# Editing a minibinder against a DUF7086 domain-containing protein

The target was a DUF7086 domain-containing protein from Mesangiospermae.

Target sequence: MEAGGVEKPESHADVEDPICKLTLALGESSSLPCPFSIAPASPAPVQSFGRTRPAPAPKGRGKTSIIPPPFPWATPRRATVHTLSHLRAIGIAEIHGETQCKHCKVSRVIRYDLEAKFEEVAGFIMARKHLMHDRAPPSWMHPTFPHCEACGLPNCMQPIVAAKKRDINWLFMLLGQTLGCCNLRRLKYFCKHTENHRTGAKDRLLYLTYLTLCKQLHPSLPF

Starting binder sequence: QLEKLIKELEIYILFYRLTKKRLKKYKEKNGSGNTARAQEYKETIQGFKEQIIKLKKKIKKELA

A model of the two together, with the target as the first chain:
Amino acid sequence: MEAGGVEKPESHADVEDPICKLTLALGESSSLPCPFSIAPASPAPVQSFGRTRPAPAPKGRGKTSIIPPPFPWATPRRATVHTLSHLRAIGIAEIHGETQCKHCKVSRVIRYDLEAKFEEVAGFIMARKHLMHDRAPPSWMHPTFPHCEACGLPNCMQPIVAAKKRDINWLFMLLGQTLGCCNLRRLKYFCKHTENHRTGAKDRLLYLTYLTLCKQLHPSLPF
Amino acid sequence: QLEKLIKELEIYILFYRLTKKRLKKYKEKNGSGNTARAQEYKETIQGFKEQIIKLKKKIKKELA
């Protein structure tokens, strides 16, 4: 409407939007920390008091419940990544994964800033969860990809999804919002090993995969 | 219960600010707010506004 070209948008960077006021009848001081430093997960290694011994391990995951972690950010449990707090403590701030151009087949390693990319995904969910009705939105079902520097074509550097399900780089695809490249069988594997239901169409299982990975990284998020 | 709501509100406000910054940087780099990516940022910002309003109402109700 107002094509506006007259006003620079950033001249009021220091003037806050009234919606950001924290003035609630309590008179609190308004300090706004980084979202991932205000409540790093309360780690509390959970110890159930009042029990004599740990519950037996579930038999269904018996002899193969522990696997070699396929990546430094993966745990020894299938389909499980470390929390952001843990990754920060061991010095992991960048997540990488292999991609391949769907046209010219060149491969490239892409690197994501862990906290910045996670903020984008977590923010997307926080803003929209009440509208998703437990289904992945179209942007998750049909992901977009980076351009290929070799052939110059857009939307073509797809993540390489490991043939073995236990080797899938789940965190990389979360941060790139490319989990939709996993077929239904791979999403069912994820849901099985993270105690989610495995029934339903791809959009429901993809939704569960996104939310569950985000909760693994940051259990205290409001979703 | 009130403390949890206030903490949640603070998180939503912080993400709202971060996302507005990202949209601004995106527009400066890409020249236009008419791409699918820019529209996604705008929808996210609107979603945060709605949640912040809801949380403020809940907090006011708890203080009554």
């Amino acid at each position: 409407m107002e094509a506006g070209g007259v006003e620079k948008p950033e001249s009021h960077a220091d003037v806050e939007d009234p919606i950001c006021k924290l003035t609630l009848a309590l008179g609190e001081s308004s300090s706004l920390p980084c979202p991932f430093s205000i409540a790093p997960a309360s780690p509390a290694p959970v110890q159930s008091f009042g029990r004599t011994r740990p519950a037996p391990a579930p038999k269904g995951r018996g002899k193969t419940s522990i696997i070699p972690p396929p990546f430094p950010w993966a745990t020894p449990r299938r389909a499980t990544v470390h929390t952001l707090s843990h990754l920060r403590a061991i010095g992991i701030a960048e997540i990488h994964g292999e991609t391949q151009c769907k046209h010219c087949k060149v491969s490239r390693v892409i690197r994501y800033d862990l906290e910045a990319k996670f903020e984008e995904v977590a923010g997307f969910i926080m803003a929209r969860k009440h509208l998703m009705h437990d289904r992945a939105p179209p942007s998750w079902m049909h992901p977009t990809f980076p351009h290929c520097e070799a052939c110059g074509l857009p939307n073509c550097m797809q993540p390489i999804v490991a043939a073995k399900k236990r080797d899938i780089n789940w965190l990389f695809m979360l941060l790139g919002q490319t989990l939709g490249c996993c077929n239904l069988r791979r999403l069912k594997y994820f849901c099985k090993h993270t105690e989610n239901h495995r029934t339903g169409a791809k959009d429901r299982l993809l939704y569960l995969t996104y939310l569950t990975l985000c909760k693994q990284l940051h259990p205290s998020l409001p979703f | 219960q009130l403390e949890k709501l206030i903490k949640e509100l603070e998180i939503y406000i912080l993400f709202y600010r971060l996302t507005k910054k990202r949209l601004k940087k995106y527009k400066e780099k890409n020249g236009s707010g008419n791409t699918a990516r820019a529209q996604e940022y705008k929808e996210t910002i609107q979603g945060f506004k709605e949640q912040i309003i809801k949380l403020k109402k809940k907090i006011k109700k708890e203080l009554a």

All structures and binding outcomes here came from computational predictions of the interface, not from measurements.

## F to Y at position 15 and Q to M at position 51

In the binder's first helix, F15 lay against target P35, F36, E119, A122, G123 and M126. In its second, Q51 hydrogen-bonded to target H130. Replacing both was predicted to diminish binding, so the starting design remained the current lead. Y15 lost target F36, and M51 only grazed target M126 and H130. Either crowding by the added hydroxyl or the missing hydrogen bond may have been responsible.

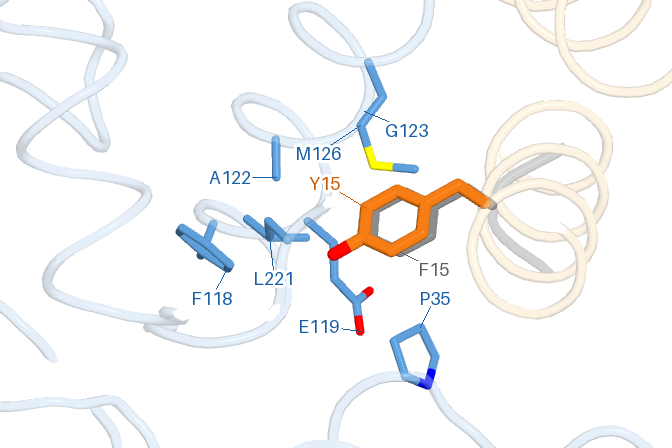
F to Y at position 15, with the old side chain gray, the new one orange and target residues, including P35, E119 and M126, blue. Each close-up shows one of several predicted models, with close polar atoms joined by dashes; the text follows the consensus of the predictions, so the two can differ.

## R to N at position 17 and R to M at position 22

Binder R17 and R22, both in the first helix, formed salt bridges with target E16 and E119, respectively. R22 also hydrogen-bonded to the target's A116 backbone. This variant was predicted to diminish binding greatly. It could not be placed reliably, but removing two positive charges facing acidic residues was a plausible cause.

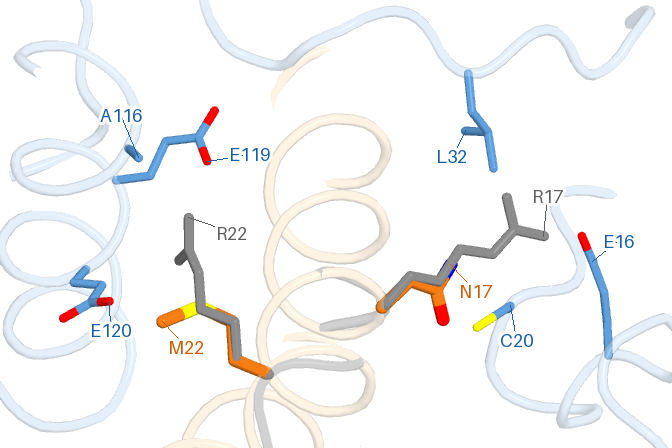
R to N at position 17 and R to M at position 22, overlaid on the earlier pose, with target E16, A116 and E119.

## Y to H at position 16 and I to W at position 59

Binder Y16 hydrogen-bonded to target D17 and touched I19 and C20, while binder I59, late in the second helix, met target L24. Predicted binding was essentially unchanged, and the edits were dropped. Neither new residue held a steady contact, and the binder shifted. The contacts did not explain why these losses were tolerated.

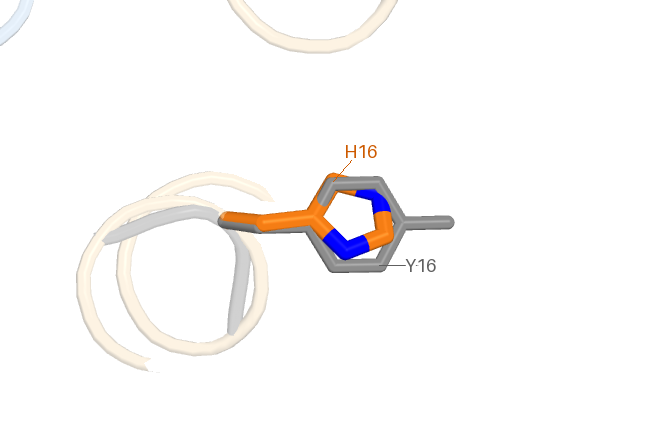
Y to H at position 16, with the old binder superimposed on the new pose.

## Y to W at position 12

The binder's first-helix Y12 rested against target M126 and P222 and hydrogen-bonded to the M126 backbone. This single edit was predicted to diminish binding sharply. W12 kept both neighbors but lost the hydrogen bond, and binder E40 parted from target F124. The bulkier ring may have fitted poorly and disturbed nearby packing.

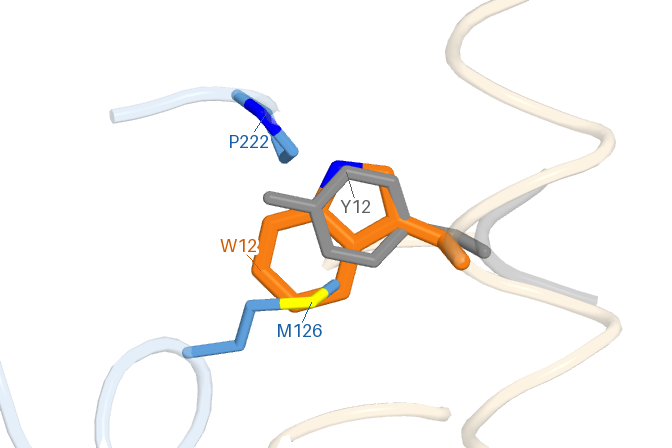
Y to W at position 12, beside target M126 and P222.

## L to F at position 14 and E to Q at position 40

Binder L14 lay along the target loop from L32 to P35. In the second helix, binder E40 touched target F124 and hydrogen-bonded through its backbone to target R128. Together, the edits were predicted to diminish binding severely, and no reliable pose emerged. Phenylalanine might have crowded the loop, although neither edit was tested alone.

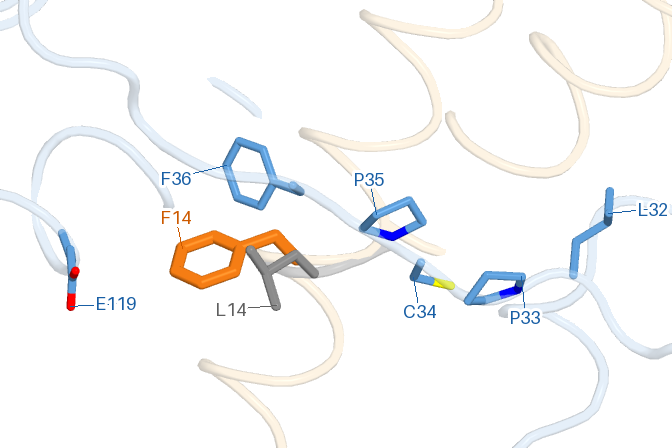
L to F at position 14, with target L32 through F36 and E119.

## I to Y at position 13 and R to N at position 37

Binder I13 touched target C20 and L22, and the second helix's R37 formed a salt bridge with target E120. The variant was predicted to bind about as well as the current lead and was not kept. Neither replacement found a steady partner. In a shifted pose, binder L14 reached target L22 and binder L18 reached target P18, perhaps offsetting the losses.

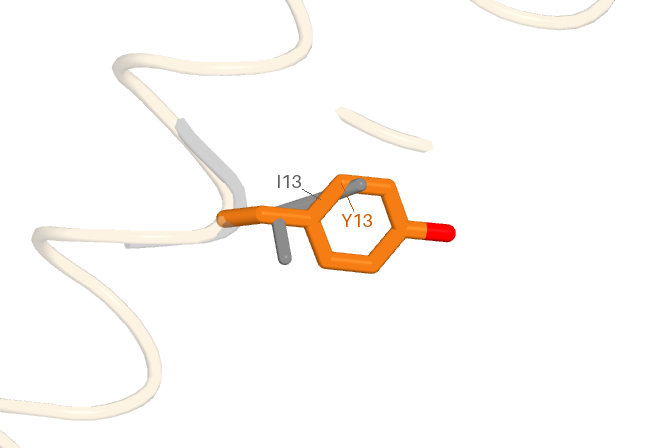
I to Y at position 13, with the old binder overlaid on the new pose.

## F to Y at position 15 and R to N at position 17

Binder F15 sat between target P35 and the helix carrying M126, while binder R17 paired with target E16 and touched C20 and L32. This combination was predicted to diminish binding greatly. Y15 lost target P35 and F36, and N17 merely brushed target C20. Both variants containing N17 fared very poorly, suggesting that the long, charged arginine mattered, though neither isolated it.

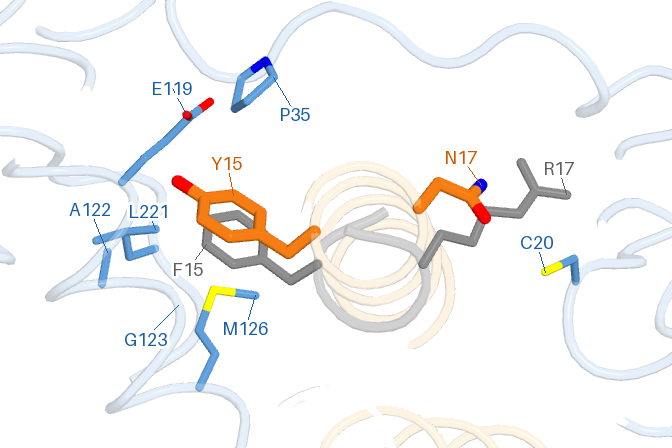
F to Y at position 15 and R to N at position 17, with target C20, P35, E119 and M126.

## R to K at position 37

Binder R37 paired with the carboxylate of target E120. Lysine here was predicted to boost binding, and the variant became the current lead. K37 kept the same salt bridge, so the contacts alone did not explain the gain. Its smaller charged group may have fitted more easily.

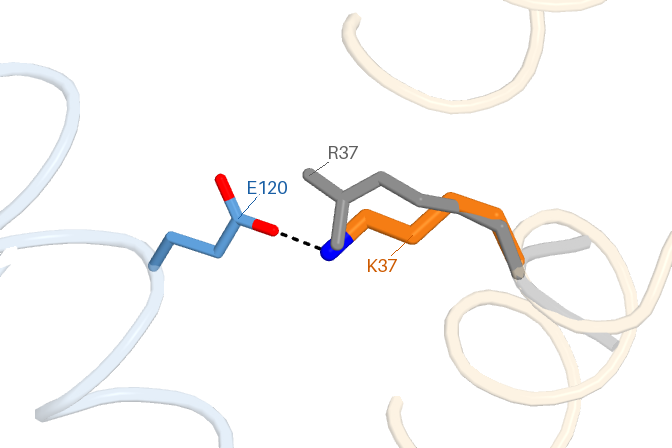
R to K at position 37, beside target E120.

## I to F at position 6 and E to T at position 10

Early in the binder's first helix, I6 touched target L26, and E10 skimmed target L22, L26, S30 and L32. The edits left predicted binding about level and were set aside. F6 had no stable contact, and T10 remained peripheral. Binder I13 and L14 gained packing against target L32, possibly balancing the loss of binder Y12's hydrogen bond.

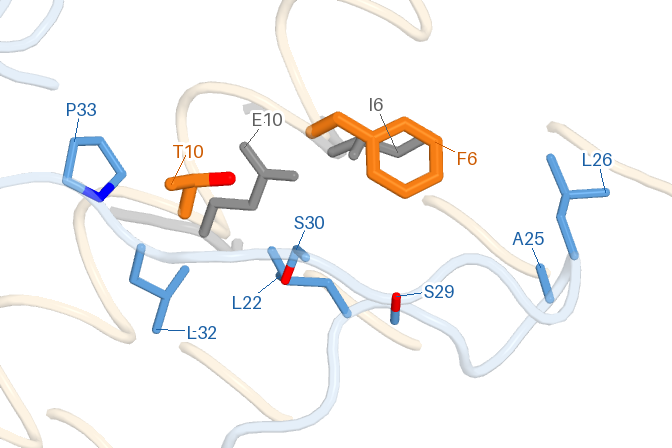
I to F at position 6 and E to T at position 10, with target L22, L26 and L32.

## E to D at position 8 and R to K at position 22

Binder E8 touched target P222, while binder R22 bonded to the target's A116 backbone and E119 carboxylate. These charge-preserving edits were predicted to boost binding, and both joined the current lead. Those interactions survived, K22 added packing against target E120, and binder I11 reached target P222. Shorter side chains may have allowed a closer fit, but neither edit could be credited separately.

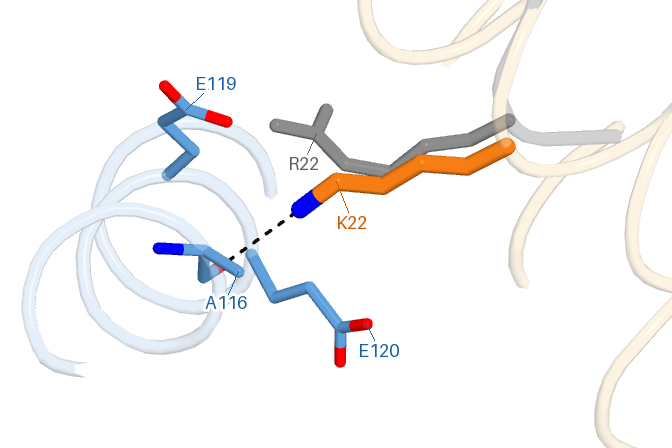
R to K at position 22, with target A116, E119 and E120.

## F to L at position 48 and E to Y at position 50

In the binder's second helix, F48 covered target G123, M126 and A127, and E50 scarcely reached target H130. The pair was predicted to boost binding and was carried forward. L48 retained target M126 and A127, Y50 settled against target H130, and binder T44 met target G123. Binder F15 also gained target L221, although binder Y12 lost its hydrogen bond. The smaller leucine, the new aromatic contact or both may have improved packing.

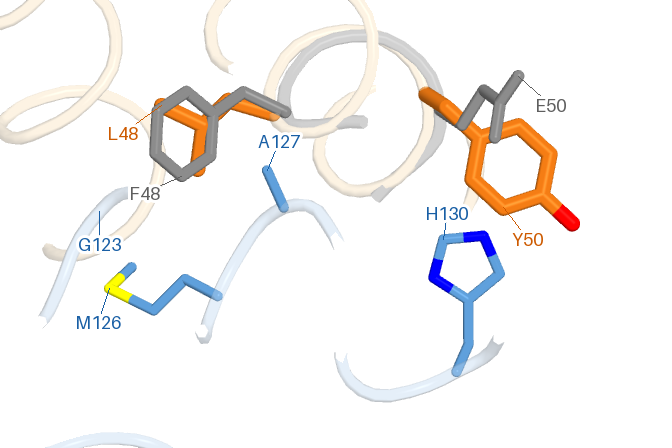
F to L at position 48 and E to Y at position 50, with target G123, M126, A127 and H130.

## E to L at position 10 and G to I at position 47

In the current lead, E10 touched target L32, and the second helix's G47 lay just within reach of target A127. The variant was predicted to diminish binding steeply. L10 met target L22 and P35, and I47 met target A127, but the pose moved and binder T44 and Y50 lost packing. A branched side chain replacing glycine may have wedged the surfaces apart, though L10 could also have contributed.

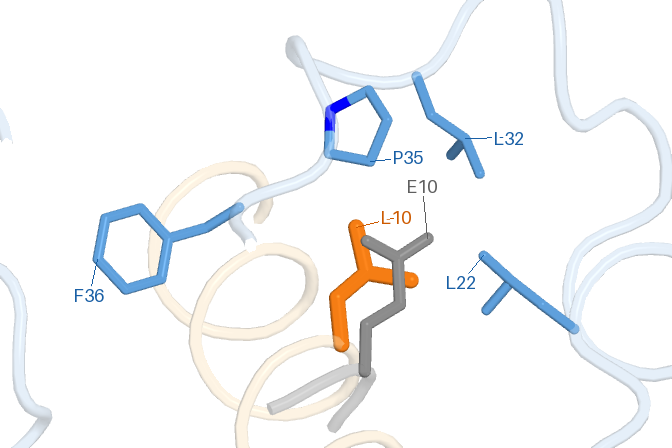
E to L at position 10, with target L22, L32, P35 and F36.

## E to K at position 10 and Q to S at position 51

Binder E10 leaned on target L32, and binder Q51 hydrogen-bonded to target H130. Predicted binding hardly moved, so the current lead stood. K10 only brushed target L22, and S51 grazed target M126. Unless the edits offset each other, neither the negative charge nor the hydrogen bond appeared essential.

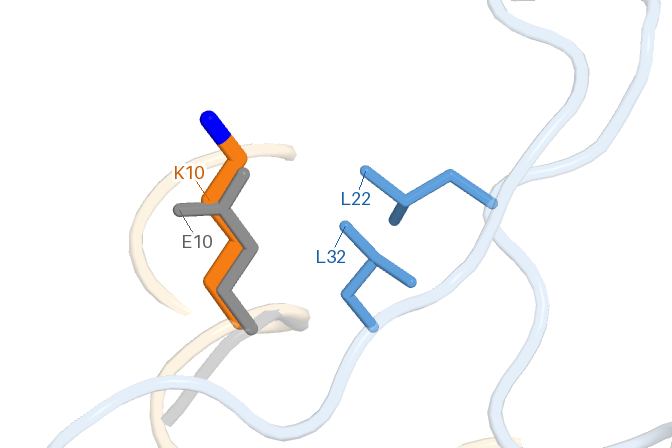
E to K at position 10, with target L22 and L32.

## E to M at position 40 and L to W at position 63

Binder E40 contacted target F124 and R128 but sat near the like-charged target E120. Binder L63, near the chain's end, had no regular partner. The edits were predicted to leave binding much the same and were not retained. M40 touched target E120 and F124 and kept the backbone bond to target R128, while W63 skimmed target L26. Relieving the apparent repulsion seemed to offer little.

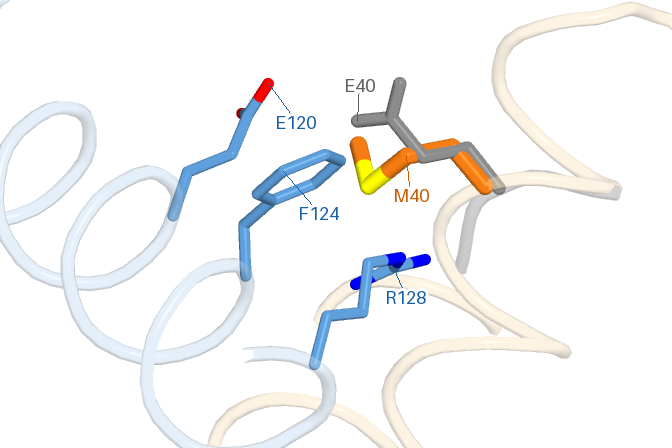
E to M at position 40, with target E120, F124 and R128.

## L to I at position 14

The binder's first-helix L14 rested on target P35. Its isomer made no appreciable difference to predicted binding, and leucine stayed. I14 touched target L32 as well as P35, suggesting that this loop accepted either similarly sized aliphatic side chain.

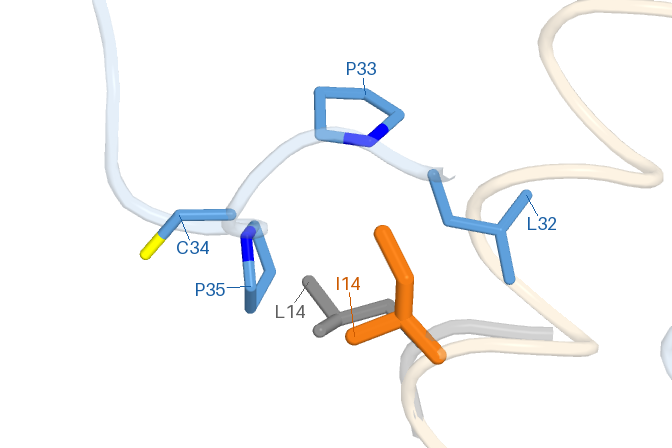
L to I at position 14, with target L32, P33, C34 and P35.

## The final design and what the target favors

The best design combined E to D at position 8, R to K at positions 22 and 37, F to L at position 48 and E to Y at position 50. Together, these edits were predicted to boost binding greatly over the start, with a confidently modelled interface.

Final binder sequence: QLEKLIKDLEIYILFYRLTKKKLKKYKEKNGSGNTAKAQEYKETIQGLKYQIIKLKKKIKKELA

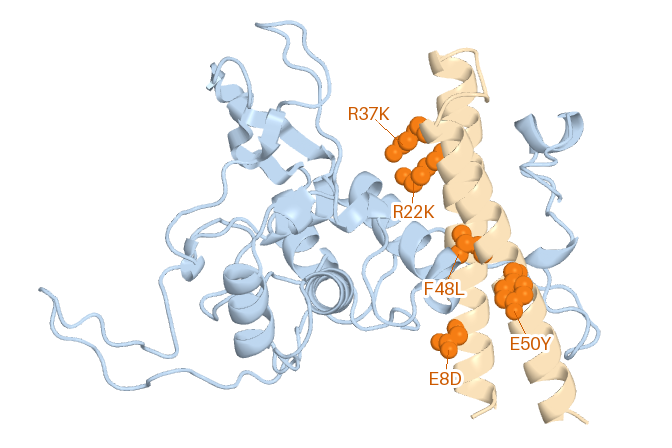
The final complex, with the target pale blue, the binder pale orange and side chains that differ from the start as orange spheres.

The predictions favored a hydrophobic center, with binder I11, Y12, F15 and L48 around target M126, and binder Y50 against target H130. Positive charges bordered it: binder R17, K20, K22 and K37 paired with target E16, D17, E119 and E120, respectively. Lysine was preferred to arginine at position 37, whereas the other retained edits were supported only in pairs.

The clearest thing to avoid was tryptophan at binder position 12. Less directly, paired edits argued against removing the positive charges at positions 17 and 22, placing tyrosine at 15, or adding bulk at 14 and 47. Overall, the predictions favored preserving the salt bridges to target E16 and E119 and keeping central side chains closely matched to the available space.